Interviewer: The target is a tetratricopeptide repeat protein from the spotted fever group: MFNKQPESVANDFEKELAECDKTIKQNPSDADSYIGYGFRLRILGLRFPEKYELALEAYNKAIEFNPNDAKAYFYKGLALDALQEYEEAI

The starting binder is an antibody Fv: VH: QVHLQQSGAELLRPGTSVKMSCKASGYSIDNAYIGWTKQRPGHGLEWIGDILPGYGLINYNEKFKGKATLTADKSSSTAYMQFSSLTSEDSAIYYCAREALKEYSNEITDYWGQGTSVTVSS VL: DIILTQDELSNPVTSGESVSISCRSSKSLVNKKYKARLNWFLQRPGQSPQLLIYLNSKRASGVSDRFSGSGSGTDFTLEISRVKAEDVGVYYCQQNNEIPDTFGGGTKLEIK

Modelled complex:
């Protein structure tokens, strides 16, 4: 028995990440692109807490490419604080 | 001030469709999850799904896949939910809710609309 | 789906008492190294639900410190100290640890 119901045209989580990756591939050394990616990962973290770890990695990349950008350090601090709120105590 | 205004009460016949709206004022919906919840007397609260409009991400409760369709219009800051093939089991109050990060913090904001009453008459 | 079970309270409750509301999950809510994402809502008569507690124990903005959440794994508790008339309503636990999000059946609080 085969069901041919049309699939939803709505985007899923993997499509959203693919669009973010496309932006980074086009501008691999652009710190602001990594800050944008980090913010998107923090929003996804509201549903998927592991994304906060990837957000931290994105902000570290932003700092690597522009070490004087106060925005990147501020958002890195927010990602670290969120990880402390989500992680199980040892 | 964040406010979610839902569309008015609906009285519908079985087998028809309804599309209800949830308009956000005072902010964009691009960076917020807009969730939808069904409440029937005696059945508590039932999550239908959510949408992250800025990213096109939609999550459905499998029970409502094919029944509910979540969409959003970013230019009007309005989220929509459409129900198809209505039955009396669809008679309920439907809430939209916004979950987002407060600007420049990790604080979660969670605001609910006033609800839309749907009645499906036999 | 994760089933959340809430017990009924003795009804009604005396003003000024403390009350505990339980929520039991059919499955552990621990996701690898992350805390349980268990939330508590109050729905007052004729109103929309209001978030009280998120991430098991964090109070939402503007929520009285009379409310506290605790528990882990499968057993969770909402504590309400010095119960007031404004606390009347139905309390729901909710998990958003895995899709679909689910709610408990609700626990009605009334004051005599």
């Amino acid at each position: 028995m085969f069901n041919k119901q049309p699939e939803s045209v709505a985007n899923d989580f993997e499509k959203e990440l693919a669009e973010c990756d496309k932006t980074i591939k086009q501008n691999p050394s652009d710190a602001d692109s990594y800050i944008g990616y980090g913010f998107r990962l923090r929003i996804l973290g509201l549903r998927f807490p592991e994304k906060y770890e990837l957000a931290l990695e994105a902000y570290n990349k932003a700092i690597e490419f522009n070490p004087n950008d106060a925005k990147a350090y501020f958002y890195k601090g927010l990602a670290l604080d969120a990880l402390q709120e989500y992680e199980e105590a040892i | 001030q964040v406010h979610l205004q839902q569309s008015g009460a609906e009285l519908l016949r079985p087998g028809t469709s309804v599309k209800m709206s949830c308009k956000a004022s005072g902010y964009s919906i691009d960076n917020a999850y807009i969730g939808w919840t069904k409440q029937r007397p005696g059945h508590g609260l039932e999550w239908i799904g959510d949408i992250l409009p800025g990213y096109g991400l939609i999550n459905y409760n499998e029970k409502f896949k094919g029944k509910a369709t979540l969409t959003a219009d970013k230019s009007s800051s309005t989220a929509y939910m459409q129900f198809s093939s209505l039955t009396s089991e669809d008679s309920a109050i439907y809430y939209c809710a916004r979950e987002a990060l407060k600007e420049y913090s990790n604080e979660i904001t969670d605001y609910w609309g006033q609800g839309t009453s749907v009645t499906v008459s036999s | 789906d994760i089933i959340l079970t809430q017990d009924e309270l003795s009804n009604p409750v005396t003003s000024g008492e403390s009350v505990s509301i339980s929520c039991r999950s059919s499955k552990s809510l621990v996701n690898k190294k992350y805390k349980a994402r268990l939330n508590w809502f109050l729905q007052r008569p004729g109103q929309s639900p209001q978030l009280l507690i998120y991430l098991n124990s964090k109070r939402a903005s503007g929520v009285s410190d009379r409310f506290s959440g605790s528990g882990s794994g499968t057993d969770f508790t909402l504590e309400i100290s010095r119960v007031k008339a404004e606390d009347v309503g139905v309390y729901y636990c909710q998990q958003n640890n895995e899709i679909p999000d689910t709610f408990g059946g609700g626990t009605k609080l009334e004051i005599k």

Where does it sit?

Designer: On a largely helical surface, around R42, I43, L46 and R47 and across to E85 and Y86. Those are target residues; binder residues carry HC or LC, for heavy or light chain, numbered sequentially along each. All structures and outcomes here are computed, not measured.

Interviewer: HC Y55 rests against E16 and R40, while LC Y34 touches P49, E50 and Y86 and hydrogen-bonds to E53. Are HC Y55T and LC Y34D predicted to help, hurt or be neutral?

Designer: Hurt. The binder shifts, threonine keeps only E16, aspartate has no stable partner, and LC K33 loses its salt bridge to E53. Losing aromatic surface may contribute.

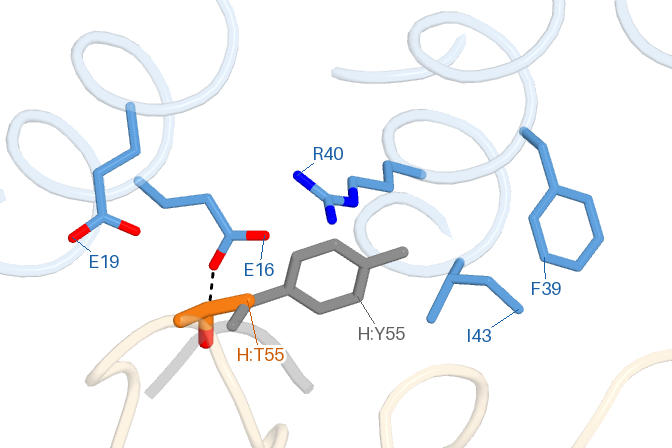
HC Y55T near E16 and R40, with the old side chain gray, the new orange and target residues blue. These views use one predicted model apiece and draw its polar contacts as dashes; the text counts only contacts that most of the models share.

Interviewer: HC A100 grazes L46, and LC I99 grazes R47. Do HC A100L and LC I99T make the modelled binder less effective?

Designer: Yes, far less, with no reliable placement on the target. Such faint original contacts don't explain why.

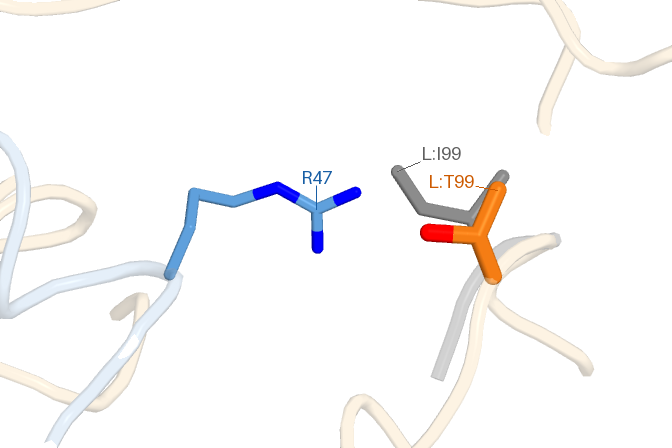
LC I99T beside R47.

Interviewer: HC L52 lies against I43, and LC L55 against Y86. What do you predict for engagement with HC L52P and LC L55K?

Designer: Probably much weaker engagement; no convincing complex emerges. Proline may distort its loop, or lysine may suit a hydrophobic contact poorly.

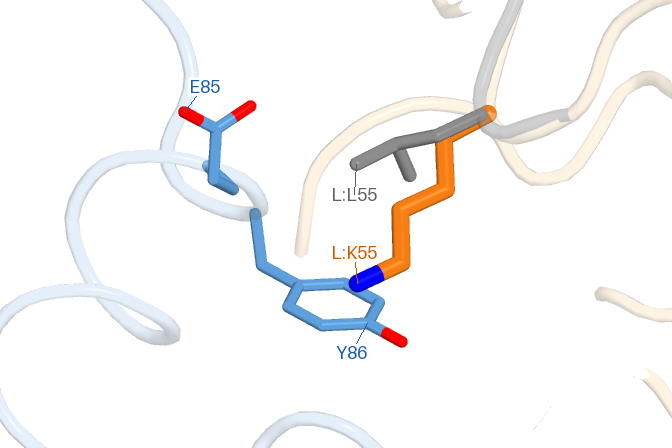
LC L55K near E85 and Y86.

Interviewer: HC L101 contacts R42, I43 and L46, and HC Y104 meets F74. Would HC L101V with HC Y104M help or hurt the predicted interaction?

Designer: Neither, really. Valine loses steady contact and methionine only brushes L78. The binder shifts, trading some contacts for others that may compensate, including a salt bridge from HC E103 to R42. We keep the starting design.

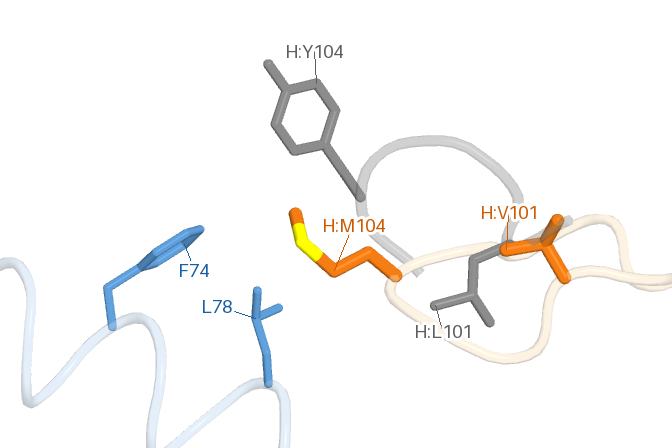
HC Y104M and HC L101V, with F74 and L78.

Interviewer: HC Y33 lies across I43, L46 and R47. With HC Y33E, plus HC L101F at the neighboring contact, is predicted binding up, down or flat?

Designer: Far down, with no dependable fit. Glutamate may cover that greasy patch poorly, or phenylalanine may crowd it.

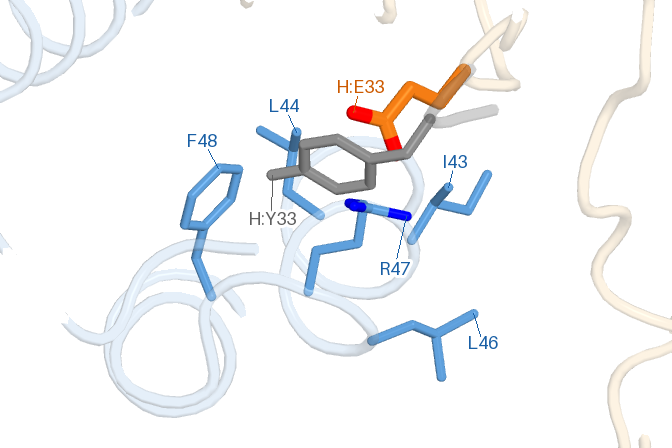
HC Y33E near I43, L46 and R47.

Interviewer: HC E99 just reaches L46, and LC Y34 still contacts P49, E50, E53 and Y86. How do HC E99F and LC Y34E rate in the prediction?

Designer: They help, and both carry forward in the best design so far. Neither new residue holds a steady target contact, and the shifted binder loses the HC L52 contact with I43 and the LC K33 bridge to E53. The contacts don't explain the gain, but the LC Y34 ring looks dispensable.

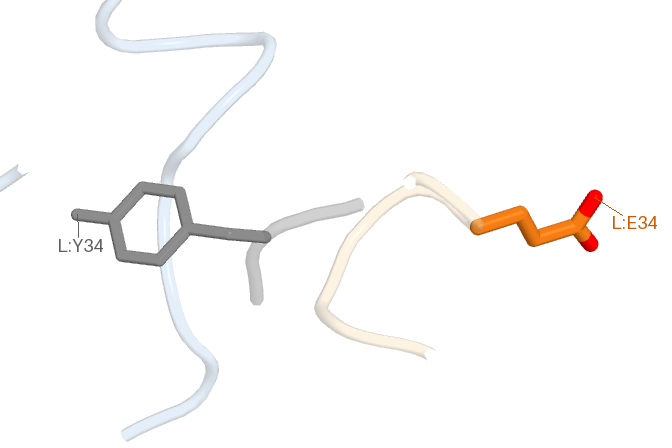
LC Y34E, with no target residue close enough to show.

Interviewer: HC Y33 now touches I43 and R47, and HC S105 makes a backbone hydrogen bond with R42. Do HC Y33R and HC S105Y reduce predicted effectiveness?

Designer: Yes, greatly, and the binder's position becomes uncertain. Arginine might repel R47, or tyrosine might be too bulky to replace serine.

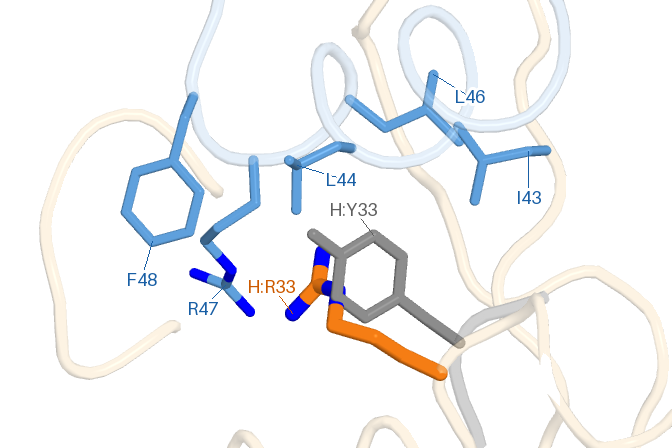
HC Y33R near I43 and R47.

Interviewer: HC N106 hydrogen-bonds to R42 and the backbone of L78, also nestling against L78. LC P100 has no lasting contact. What should HC N106G and LC P100V do to engagement?

Designer: Probably weaken it sharply; no credible arrangement appears. Glycine removes an amide that can bridge two helices, though losing proline could also loosen the light-chain loop.

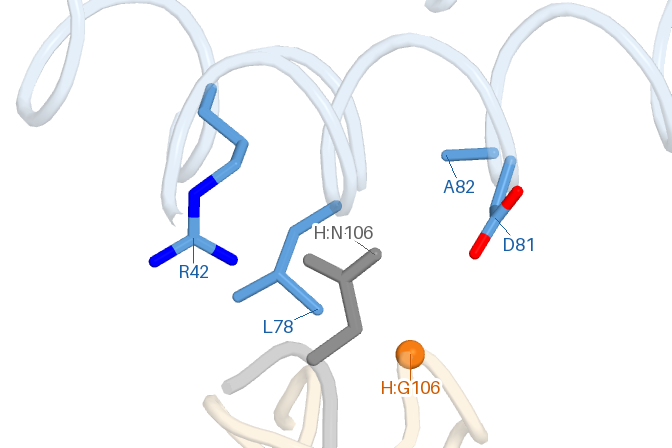
HC N106G near R42 and L78.

Interviewer: LC K33 skims E87, and LC I99 skims R47. Would you expect LC K33R and LC I99E to help or hurt?

Designer: Hurt, in the model. Arginine forms a salt bridge with E88, glutamate forms one with R47, and HC Y33 gains a hydrogen bond to R47 as the binder shifts. Perhaps the new pairs don't repay the cost of shedding water.

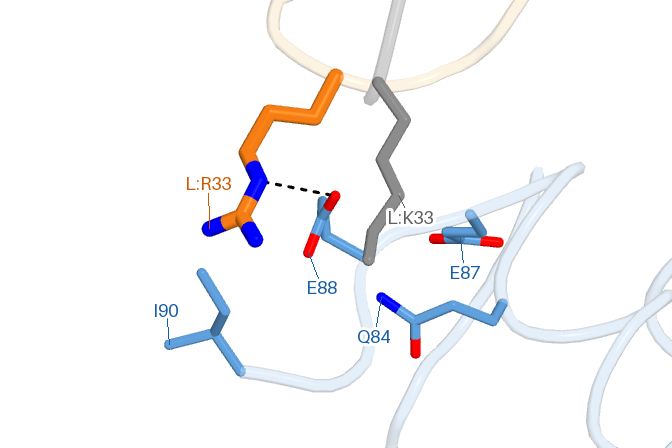
LC K33R near E87 and E88.

Interviewer: HC S105 has its backbone bond to R42, and LC K32 leans on E88. Up, down or flat for predicted binding with HC S105T and LC K32D?

Designer: Down a long way. Threonine keeps the bond, but aspartate makes no steady contact, and the shifted HC L57 leaves F48. Repulsion from this acidic stretch of target is plausible, though not isolated.

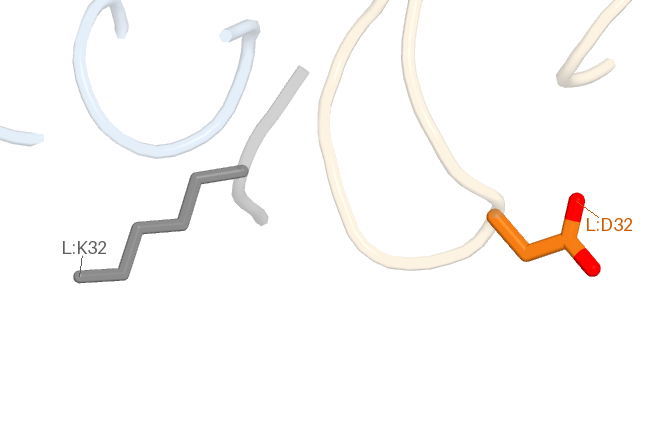
LC K32D, with no target residue within drawing range.

Interviewer: HC Y55 sits against C20 and R40, and HC Y104 against F74 and Y75. Rate the predicted effect of HC Y55K with HC Y104R.

Designer: They hurt badly, leaving no trustworthy complex. Both trade a ring for positive charge, which may be unwelcome on a face bearing R40 and R42.

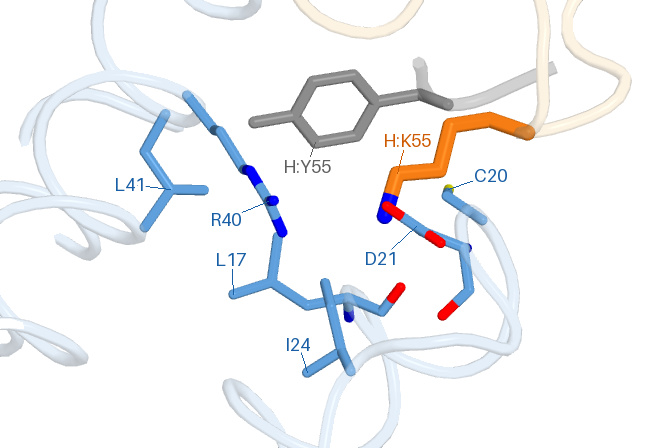
HC Y55K near C20 and R40.

Interviewer: Take HC Y55 again, on C20 and R40, and LC K58, salt-bridged to E85. Do HC Y55W and LC K58R make the modelled binder less effective?

Designer: No, about equally effective, so neither is kept. Tryptophan adds E16 and L44, and arginine preserves the bridge. The extra contact brings no evident gain.

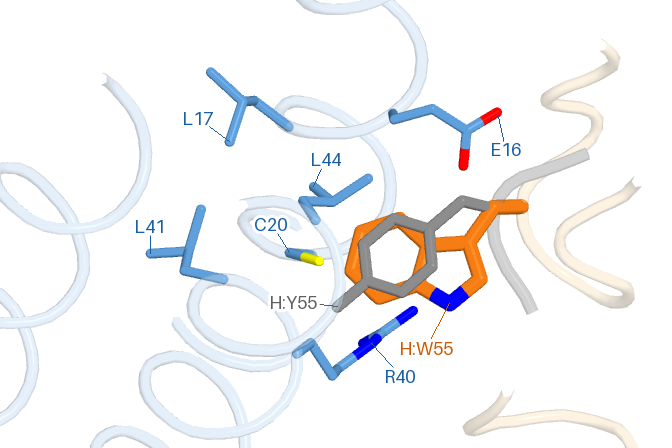
HC Y55W among E16, C20, R40 and L44.

Interviewer: HC L101 now touches F39, R42, I43 and L46, while LC L29 has no regular partner. Predict engagement with HC L101I and LC L29R.

Designer: Probably stronger, and both join the best design so far. Isoleucine keeps the same partners, and arginine lightly touches E88. HC L52 regains I43, and HC E103 gains F39 and a backbone hydrogen bond with R42, though HC Y104 loosens from Y75. Subtly improved packing or charge attraction could be responsible.

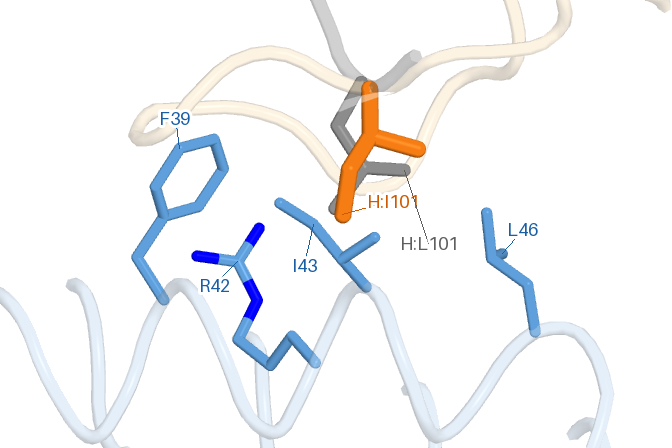
HC L101I among F39, R42, I43 and L46.

Interviewer: HC Y33 covers I43, L46 and R47, and HC Y104 only brushes F74, Y75 and L78. Would HC Y33F and HC Y104F help or hurt the prediction?

Designer: Hurt, considerably. The binder shifts: HC F33 trades L46 for L44, and HC F104 settles against F74 and Y75. HC E103 leaves F39, and LC K33 loses a backbone bond to E88. Only hydroxyls are removed, so one may help position the binder.

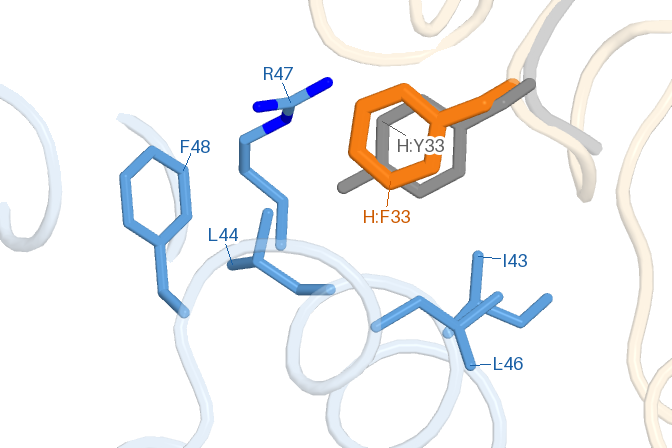
HC Y33F near I43, L44, L46 and R47.

Interviewer: HC D50 salt-bridges to R47. HC E103 contacts F39 and Y75, with its backbone bond to R42. With HC D50Y and HC E103K, is predicted binding up, down or flat?

Designer: Steeply down. The binder docks differently, with tyrosine merely resting on R47 and lysine over at L83. Removing two acids near target arginines probably undermines the original orientation.

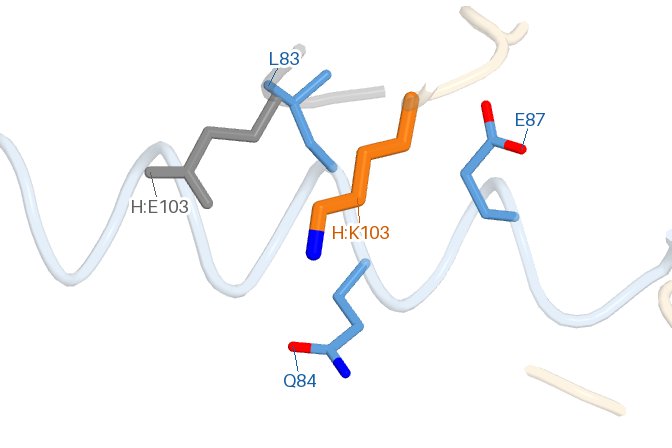
HC E103K near L83, Q84 and E87.

Interviewer: LC V30 has no steady contact. LC R37 hydrogen-bonds to the backbones of L46 and R47 and touches P49 and Y86. Are LC V30L and LC R37L predicted to help, hurt or be neutral?

Designer: Hurt severely, with no well-defined placement. Leucine's side chain cannot donate those hydrogen bonds, a likely cause, although LC V30L could also disturb the loop.

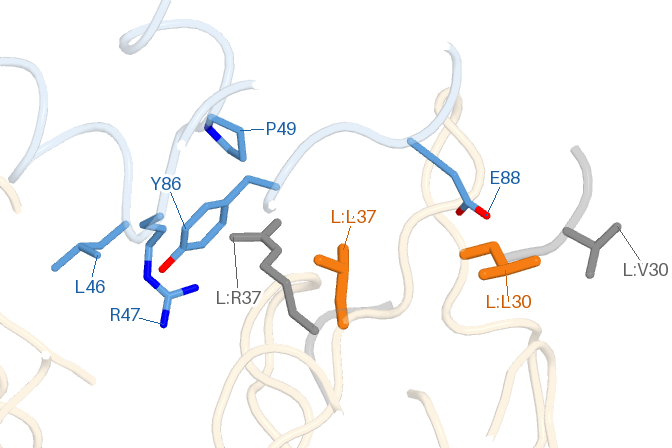
LC R37L and LC V30L near L46, R47, P49 and Y86.

Interviewer: Which design comes out best overall?

Designer: The one with HC E99F, HC L101I, LC L29R and LC Y34E. Its predicted binding is far better than the start's, with moderate confidence in the interface: VH: QVHLQQSGAELLRPGTSVKMSCKASGYSIDNAYIGWTKQRPGHGLEWIGDILPGYGLINYNEKFKGKATLTADKSSSTAYMQFSSLTSEDSAIYYCARFAIKEYSNEITDYWGQGTSVTVSS VL: DIILTQDELSNPVTSGESVSISCRSSKSRVNKKEKARLNWFLQRPGQSPQLLIYLNSKRASGVSDRFSGSGSGTDFTLEISRVKAEDVGVYYCQQNNEIPDTFGGGTKLEIK

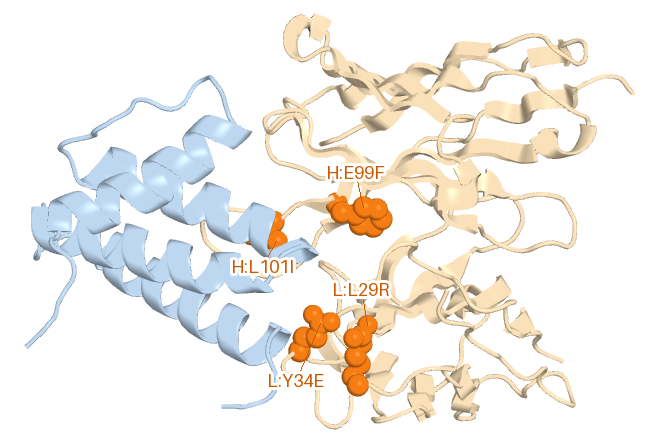
The final complex, target pale blue and binder pale orange, with changed side chains as orange spheres.

Interviewer: What does this target want from a binder?

Designer: The predictions favor hydrophobic cover over F39, I43 and L46, with a medium aliphatic residue at HC 101 and tyrosine at HC 33. They favor acids at HC D50 and LC D101 to pair with R47, and HC N106 and the neighboring backbone to hydrogen-bond with R42. LC R37 holds the target backbone, LC L55 meets Y86, and a positive residue at LC 58 pairs with E85. HC 55 appears to suit a large aromatic.

They argue against charges replacing the rings at HC 33, 55 and 104, enlarging HC S105, and making LC K32 acidic. Since every mutation comes paired, these preferences are inferences, and extra contacts or salt bridges alone need not improve predicted binding.